Q: How does an antibody grip a patch where charged side chains sit among glycines, prolines and exposed backbone? That is the problem posed by this site on ubiquitin from Sulfolobaceae.

The target is: MVKIVFEGPLSRQYGKSVEIYENSFYSIKAKLKDLGILNEKDEVKPGYIVLVGDKDIRLFTDDERVLFNNEIRVIPINHGG

The starting antibody Fv is: VH: EVKLEESGGGLVQPGGSMKLSCATSGFTDNNNDMDWVRQSPEKGLEWVAEILSKEFNYATYYAESVKGRFTISRDDSKRRVYLQMNTLRAEDTGIYYCTGVDDEIHQIAYWGQGTLVTVSA VL: DVVMTQTPLSLPVSLGNQASISCRSSQSLLNSLGNNVLHWYLQKPGQSPKLLIYKASNRLSGVPDRFSGSGSGTDFTLKISRVEAEDLGVYFCSQSNSFELTFGSGTKLEIK

A: It has to pair charges and satisfy backbone groups while fitting closely. In the starting model, heavy Asp35 and heavy Glu50 form salt bridges with target Arg12, heavy Asp33 pairs with target Lys16, and the light chain hydrogen-bonds to target backbone. All structures and outcomes here are computed predictions, with no experiment to confirm them.

Numbering runs sequentially along each chain, without an antibody scheme. Binder residues are marked heavy or light, and the rest are the target's.

Q: What does the first round, light Ser96 to Leu, do?

A: It is predicted to impair binding severely. Serine rests against Arg12, whereas leucine leaves no reliably placed complex. There may be little room here.

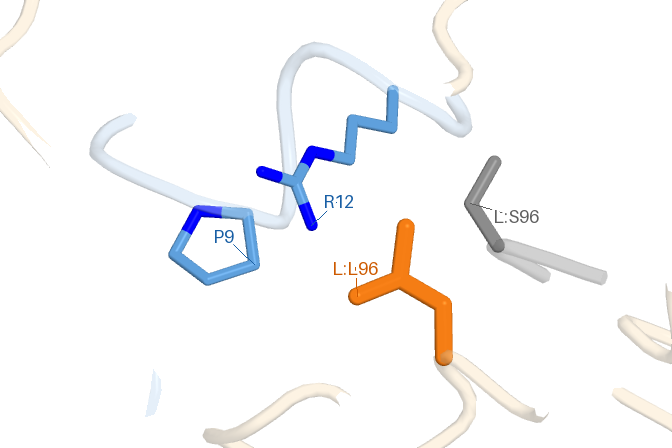
Light Ser96 to Leu near target Pro9 and Arg12, with the old side chain gray, the new one orange and target residues blue. Only one of the repeated predictions is pictured each time, with dashes for its possible hydrogen bonds; the description keeps to bonds found in a majority of the models.

Q: And light Ser96 to Asp?

A: Predicted affinity is again far lower, and the pose is uncertain. Aspartate could in principle pair with Arg12, so size or local geometry seems to outweigh charge.

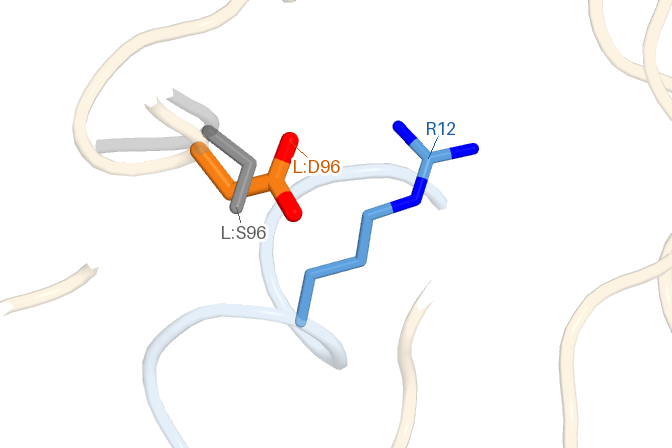
Light Ser96 to Asp beside target Arg12.

Q: What about heavy Ala59 to Lys?

A: Predicted affinity is lower. Alanine only grazes Glu7, and although lysine offers the opposite charge, there is no dependable pose to explain the loss.

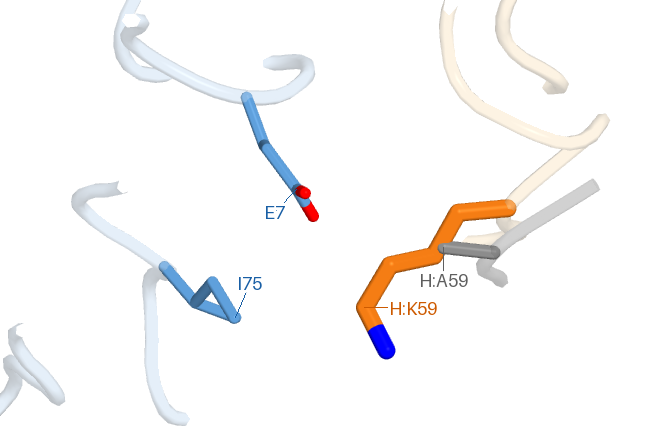
Heavy Ala59 to Lys near target Glu7 and Ile75.

Q: Light Leu101 to Pro?

A: Predicted binding is essentially unchanged. Both side chains lie against Arg12, and the starting design remains the template, the best so far on which each replacement is made.

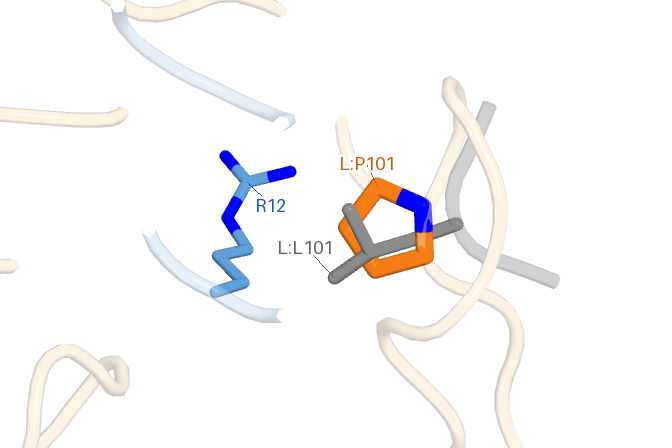
Light Leu101 to Pro beside target Arg12.

Q: Suppose light Asn31 to His comes with light Phe99 to Thr?

A: Together they are predicted to impair binding greatly. The asparagine hydrogen-bonds to the Gln13 backbone, while the phenylalanine covers Pro9, Pro76, Ile77 and Asn78. The variant cannot be placed with confidence, and neither replacement can be singled out.

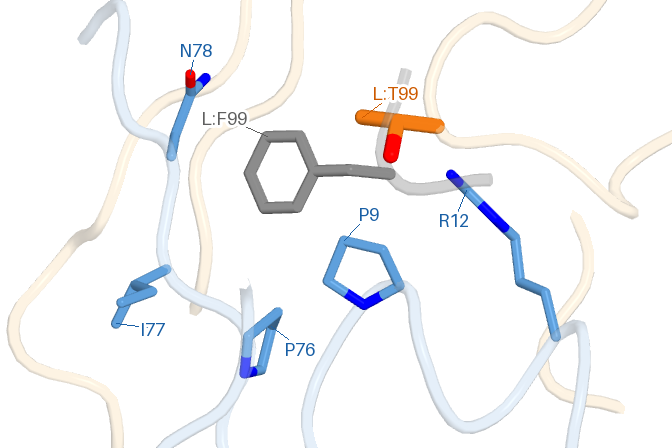
Light Phe99 to Thr among target Pro9, Arg12, Pro76, Ile77 and Asn78.

Q: How does heavy His106 to Asn fare?

A: It is predicted to improve binding and enters the template. Histidine sits against Gly15 and Lys16; the smaller asparagine just brushes these, Ser11 and Arg12. Heavy Phe56 also loses touch with Lys16. A compact polar group may fit more easily, but the contacts do not explain the gain.

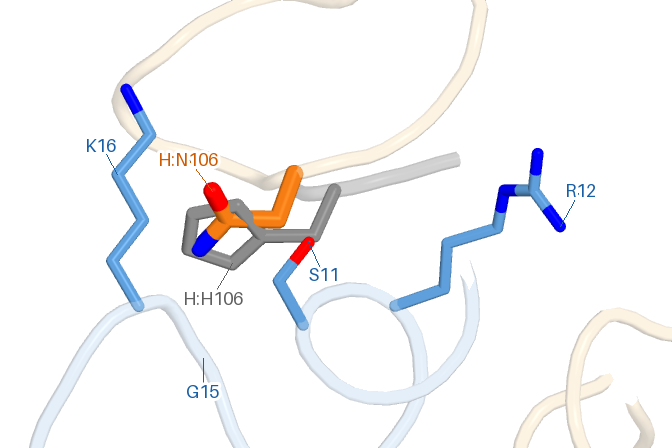
Heavy His106 to Asn near target Ser11, Arg12, Gly15 and Lys16.

Q: And heavy Phe56 to Leu?

A: Predicted affinity falls. The ring lies across Val5, Glu7 and Arg73, while leucine scarcely reaches Val5. That lost reach apparently outweighs gains elsewhere, including a salt bridge from heavy Asp103 to Lys16.

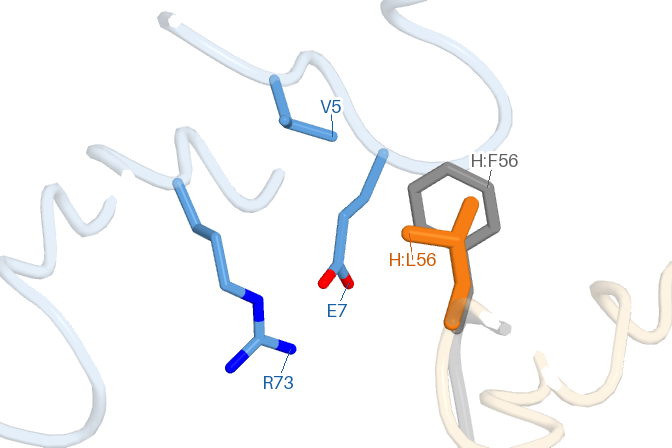
Heavy Phe56 to Leu near target Val5, Glu7 and Arg73.

Q: What comes of heavy Glu50 to Leu with light Asn31 to Gln?

A: Predicted affinity is far lower, with no trustworthy pose. Leucine removes a charge partner of Arg12, and glutamine lengthens a side chain that bonds to the Gln13 backbone and touches Tyr14. Either or both could be responsible.

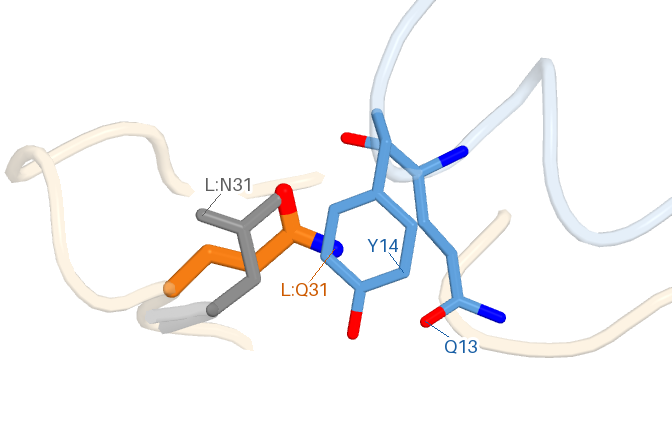
Light Asn31 to Gln near target Gln13 and Tyr14, with the variant overlaid on the earlier design's pose.

Q: Light Ser96 to Asp together with light Ser98 to Pro?

A: This pair is predicted to impair binding sharply. Light Ser96 contacts Arg12, and light Ser98 skims Pro9, Arg12 and Gln13; the variant's placement is unreliable. The aspartate is already damaging alone in the starting design, and proline offers no rescue.

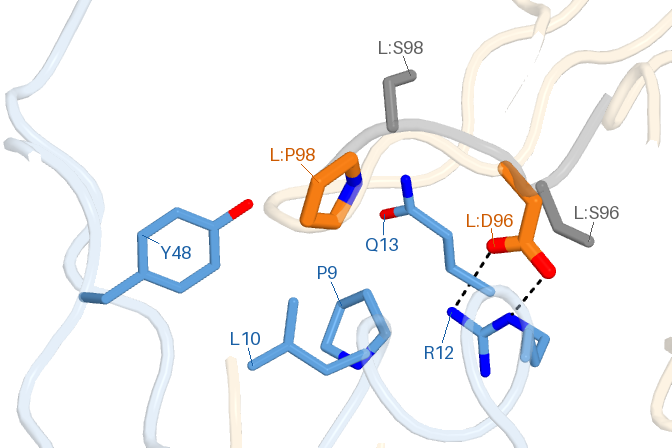
Light Ser96 to Asp and light Ser98 to Pro near target Pro9, Leu10, Arg12, Gln13 and Tyr48.

Q: What about heavy Ile105 to Thr with light Leu101 to Tyr?

A: Predicted affinity is higher, and both join the template. Neither residue at heavy 105 holds a steady target contact, while the tyrosine keeps leucine's contact with Arg12 and adds Pro9. Heavy Asp33 takes over from heavy Asp35 in pairing with Arg12, and heavy Lys67 hydrogen-bonds to Asn78. Meanwhile, heavy Tyr61 loses its bond to Glu7 and light Ser96 leaves Arg12. The credit belongs to the pair.

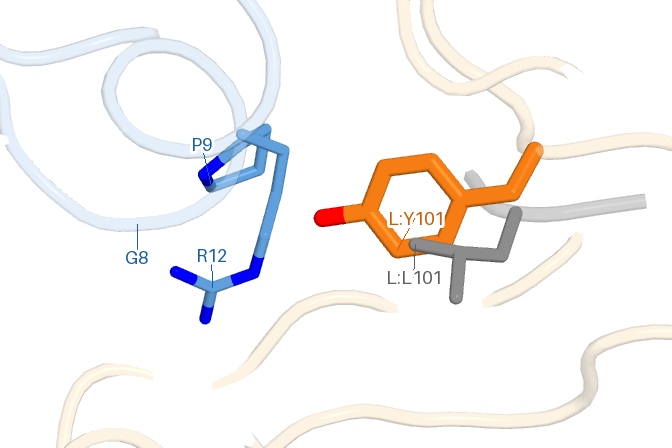
Light Leu101 to Tyr near target Gly8, Pro9 and Arg12.

Q: Heavy Phe56 to Lys?

A: This replacement is predicted to improve binding greatly and is carried forward. Like the ring, lysine lies against Glu7. Its long, positively tipped chain plausibly suits that acidic neighbor, although no salt bridge appears. Heavy Asp103 gains a backbone hydrogen bond with Lys16, and heavy Lys67 shifts from Asn78 to His79. These modest changes only partly explain so large a gain.

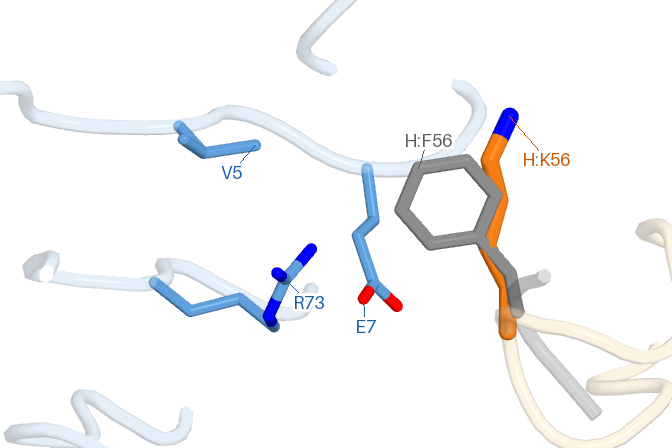
Heavy Phe56 to Lys near target Val5, Glu7 and Arg73.

Q: And a round combining heavy Lys56 to Arg with light Phe99 to Trp?

A: Predicted affinity drops steeply. Arginine leaves Glu7, touches Val5 and hydrogen-bonds to Ser11 and the Phe6 backbone, but ends up near the positive Arg12 and Lys16. Tryptophan keeps the contacts with Pro9 and Asn78. Elsewhere, hydrogen bonds to Pro76, Lys16 and Asp34 vanish. Charge repulsion is a plausible cause, though the larger ring may contribute.

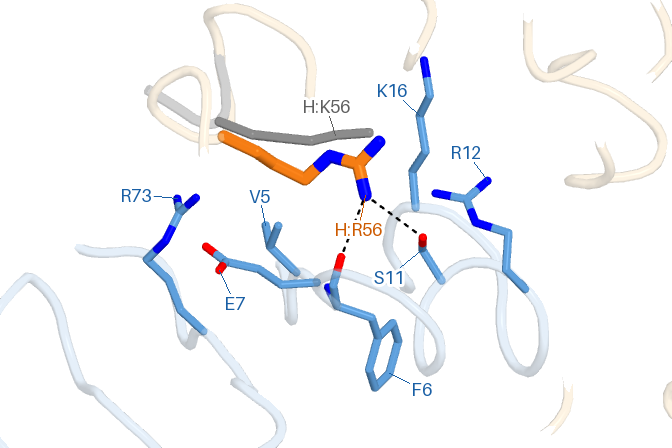
Heavy Lys56 to Arg near target Val5, Phe6, Glu7, Ser11, Arg12 and Lys16, with the old binder overlaid on the new pose.

Q: What does heavy Asp33 to Pro do?

A: It is predicted to impair binding. Aspartate touches Arg12 and forms a salt bridge with it, whereas proline makes no lasting contact. New bridges from heavy Asp35 to Arg12 and heavy Lys56 to Glu7 do not make up the difference, perhaps because other packing against Arg12 and Pro9 is also lost.

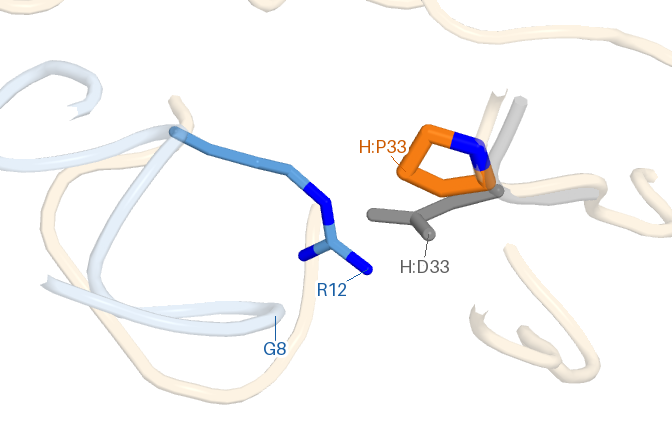
Heavy Asp33 to Pro near target Gly8 and Arg12.

Q: Heavy Leu52 to Gly?

A: Predicted affinity is much lower. Leucine covers Gly8, and glycine has no side chain to do so. Heavy Tyr61 moves onto Gly8, giving up its Pro76 backbone bond and Asn78 contact, while heavy Lys56 approaches the like-charged Arg12. Leucine probably both fills space and keeps its neighbors in position.

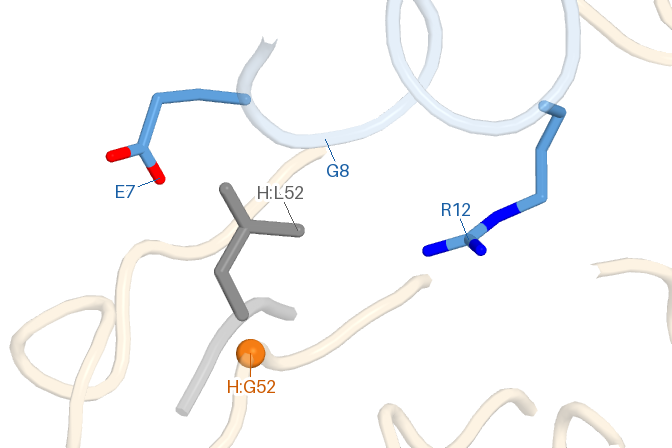
Heavy Leu52 to Gly near target Glu7, Gly8 and Arg12.

Q: How does heavy Glu50 to Leu do on its own?

A: Alone, it is predicted to impair binding. Leucine touches Pro9 and Arg12 but cannot keep glutamate's salt bridge. Heavy Asp33 also releases Arg12 as heavy Asp35 steps in. Nonpolar contact seems a poor substitute for charge pairing here.

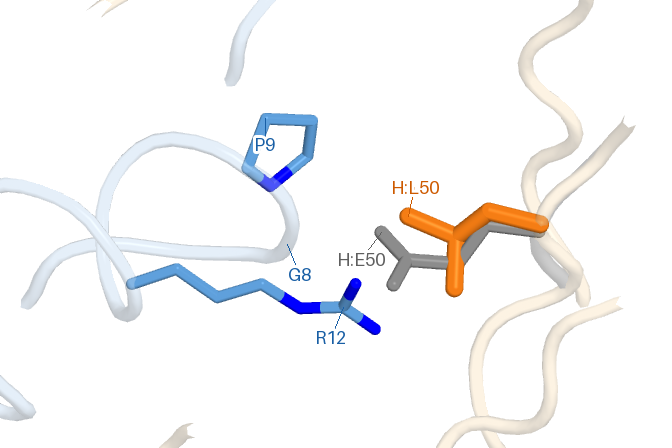
Heavy Glu50 to Leu near target Gly8, Pro9 and Arg12.

Q: Light Tyr101 to Val?

A: Predicted affinity stays about level, so the template keeps tyrosine. Valine touches Arg12 but misses Pro9. Arg12 switches from heavy Asp33 to heavy Asp35 and gains a backbone hydrogen bond with light Phe99. The aromatic ring therefore looks dispensable.

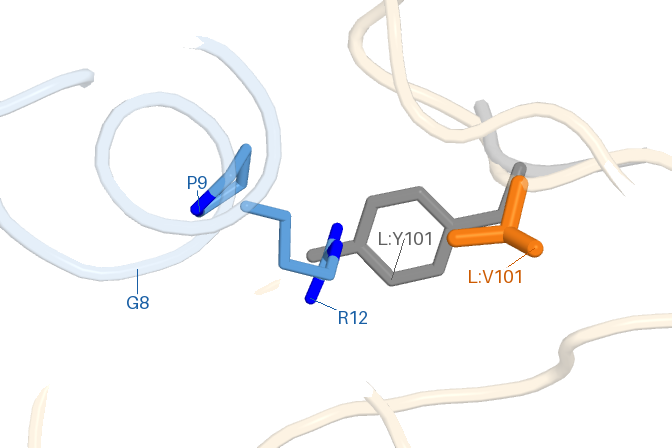
Light Tyr101 to Val near target Gly8, Pro9 and Arg12.

Q: And heavy Lys56 to Phe with heavy Asn106 to Tyr?

A: The combination is predicted to impair binding severely. It replaces residues resting on Glu7 and Lys16, respectively, and yields no convincing pose. Undoing the favorable lysine probably contributes, but the tyrosine's share is unknown.

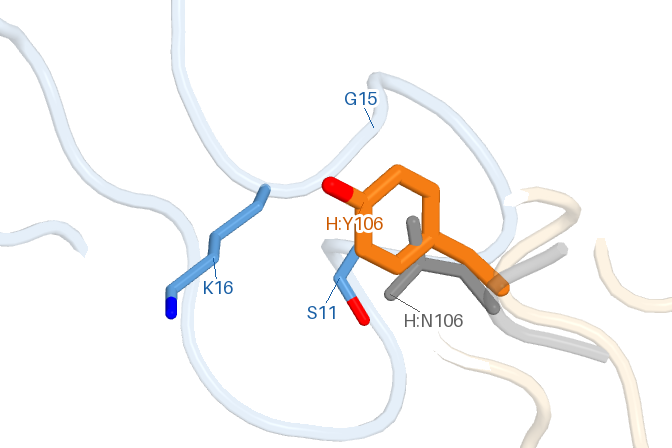
Heavy Asn106 to Tyr near target Ser11, Gly15 and Lys16.

Q: Which design is best overall?

A: The template carrying heavy Phe56 to Lys, heavy Ile105 to Thr, heavy His106 to Asn and light Leu101 to Tyr. Its predicted affinity is far higher than the starting design's, and its interface is modelled with confidence.

Its sequence is: VH: EVKLEESGGGLVQPGGSMKLSCATSGFTDNNNDMDWVRQSPEKGLEWVAEILSKEKNYATYYAESVKGRFTISRDDSKRRVYLQMNTLRAEDTGIYYCTGVDDETNQIAYWGQGTLVTVSA VL: DVVMTQTPLSLPVSLGNQASISCRSSQSLLNSLGNNVLHWYLQKPGQSPKLLIYKASNRLSGVPDRFSGSGSGTDFTLKISRVEAEDLGVYFCSQSNSFEYTFGSGTKLEIK

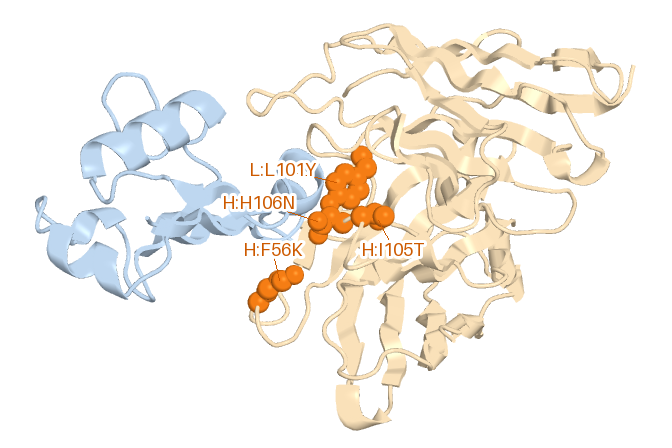
The whole final complex, with the target pale blue, the binder pale orange and side chains that differ from the start as orange spheres.

Q: So what does this target want from a binder?

A: The predictions favor acidic partners for Arg12 at heavy 33 and heavy 50, leucine's nonpolar bulk over Gly8 at heavy 52, lysine beside Glu7 at heavy 56, and a compact asparagine near Lys16 at heavy 106. Light 96 does best as a small serine, whereas light 101 tolerates several shapes against Arg12. The favored design also keeps light Asn31 bonded to the Gln13 backbone and light Phe99 against Pro9 and Asn78, though these two are only varied in paired replacements.

The predictions argue against enlarging light 96, emptying heavy 52, removing the acids around Arg12 or bringing positive charge close to it. A nearby opposite charge is not enough to justify a replacement, as aspartate at light 96 and lysine at heavy 59 suggest.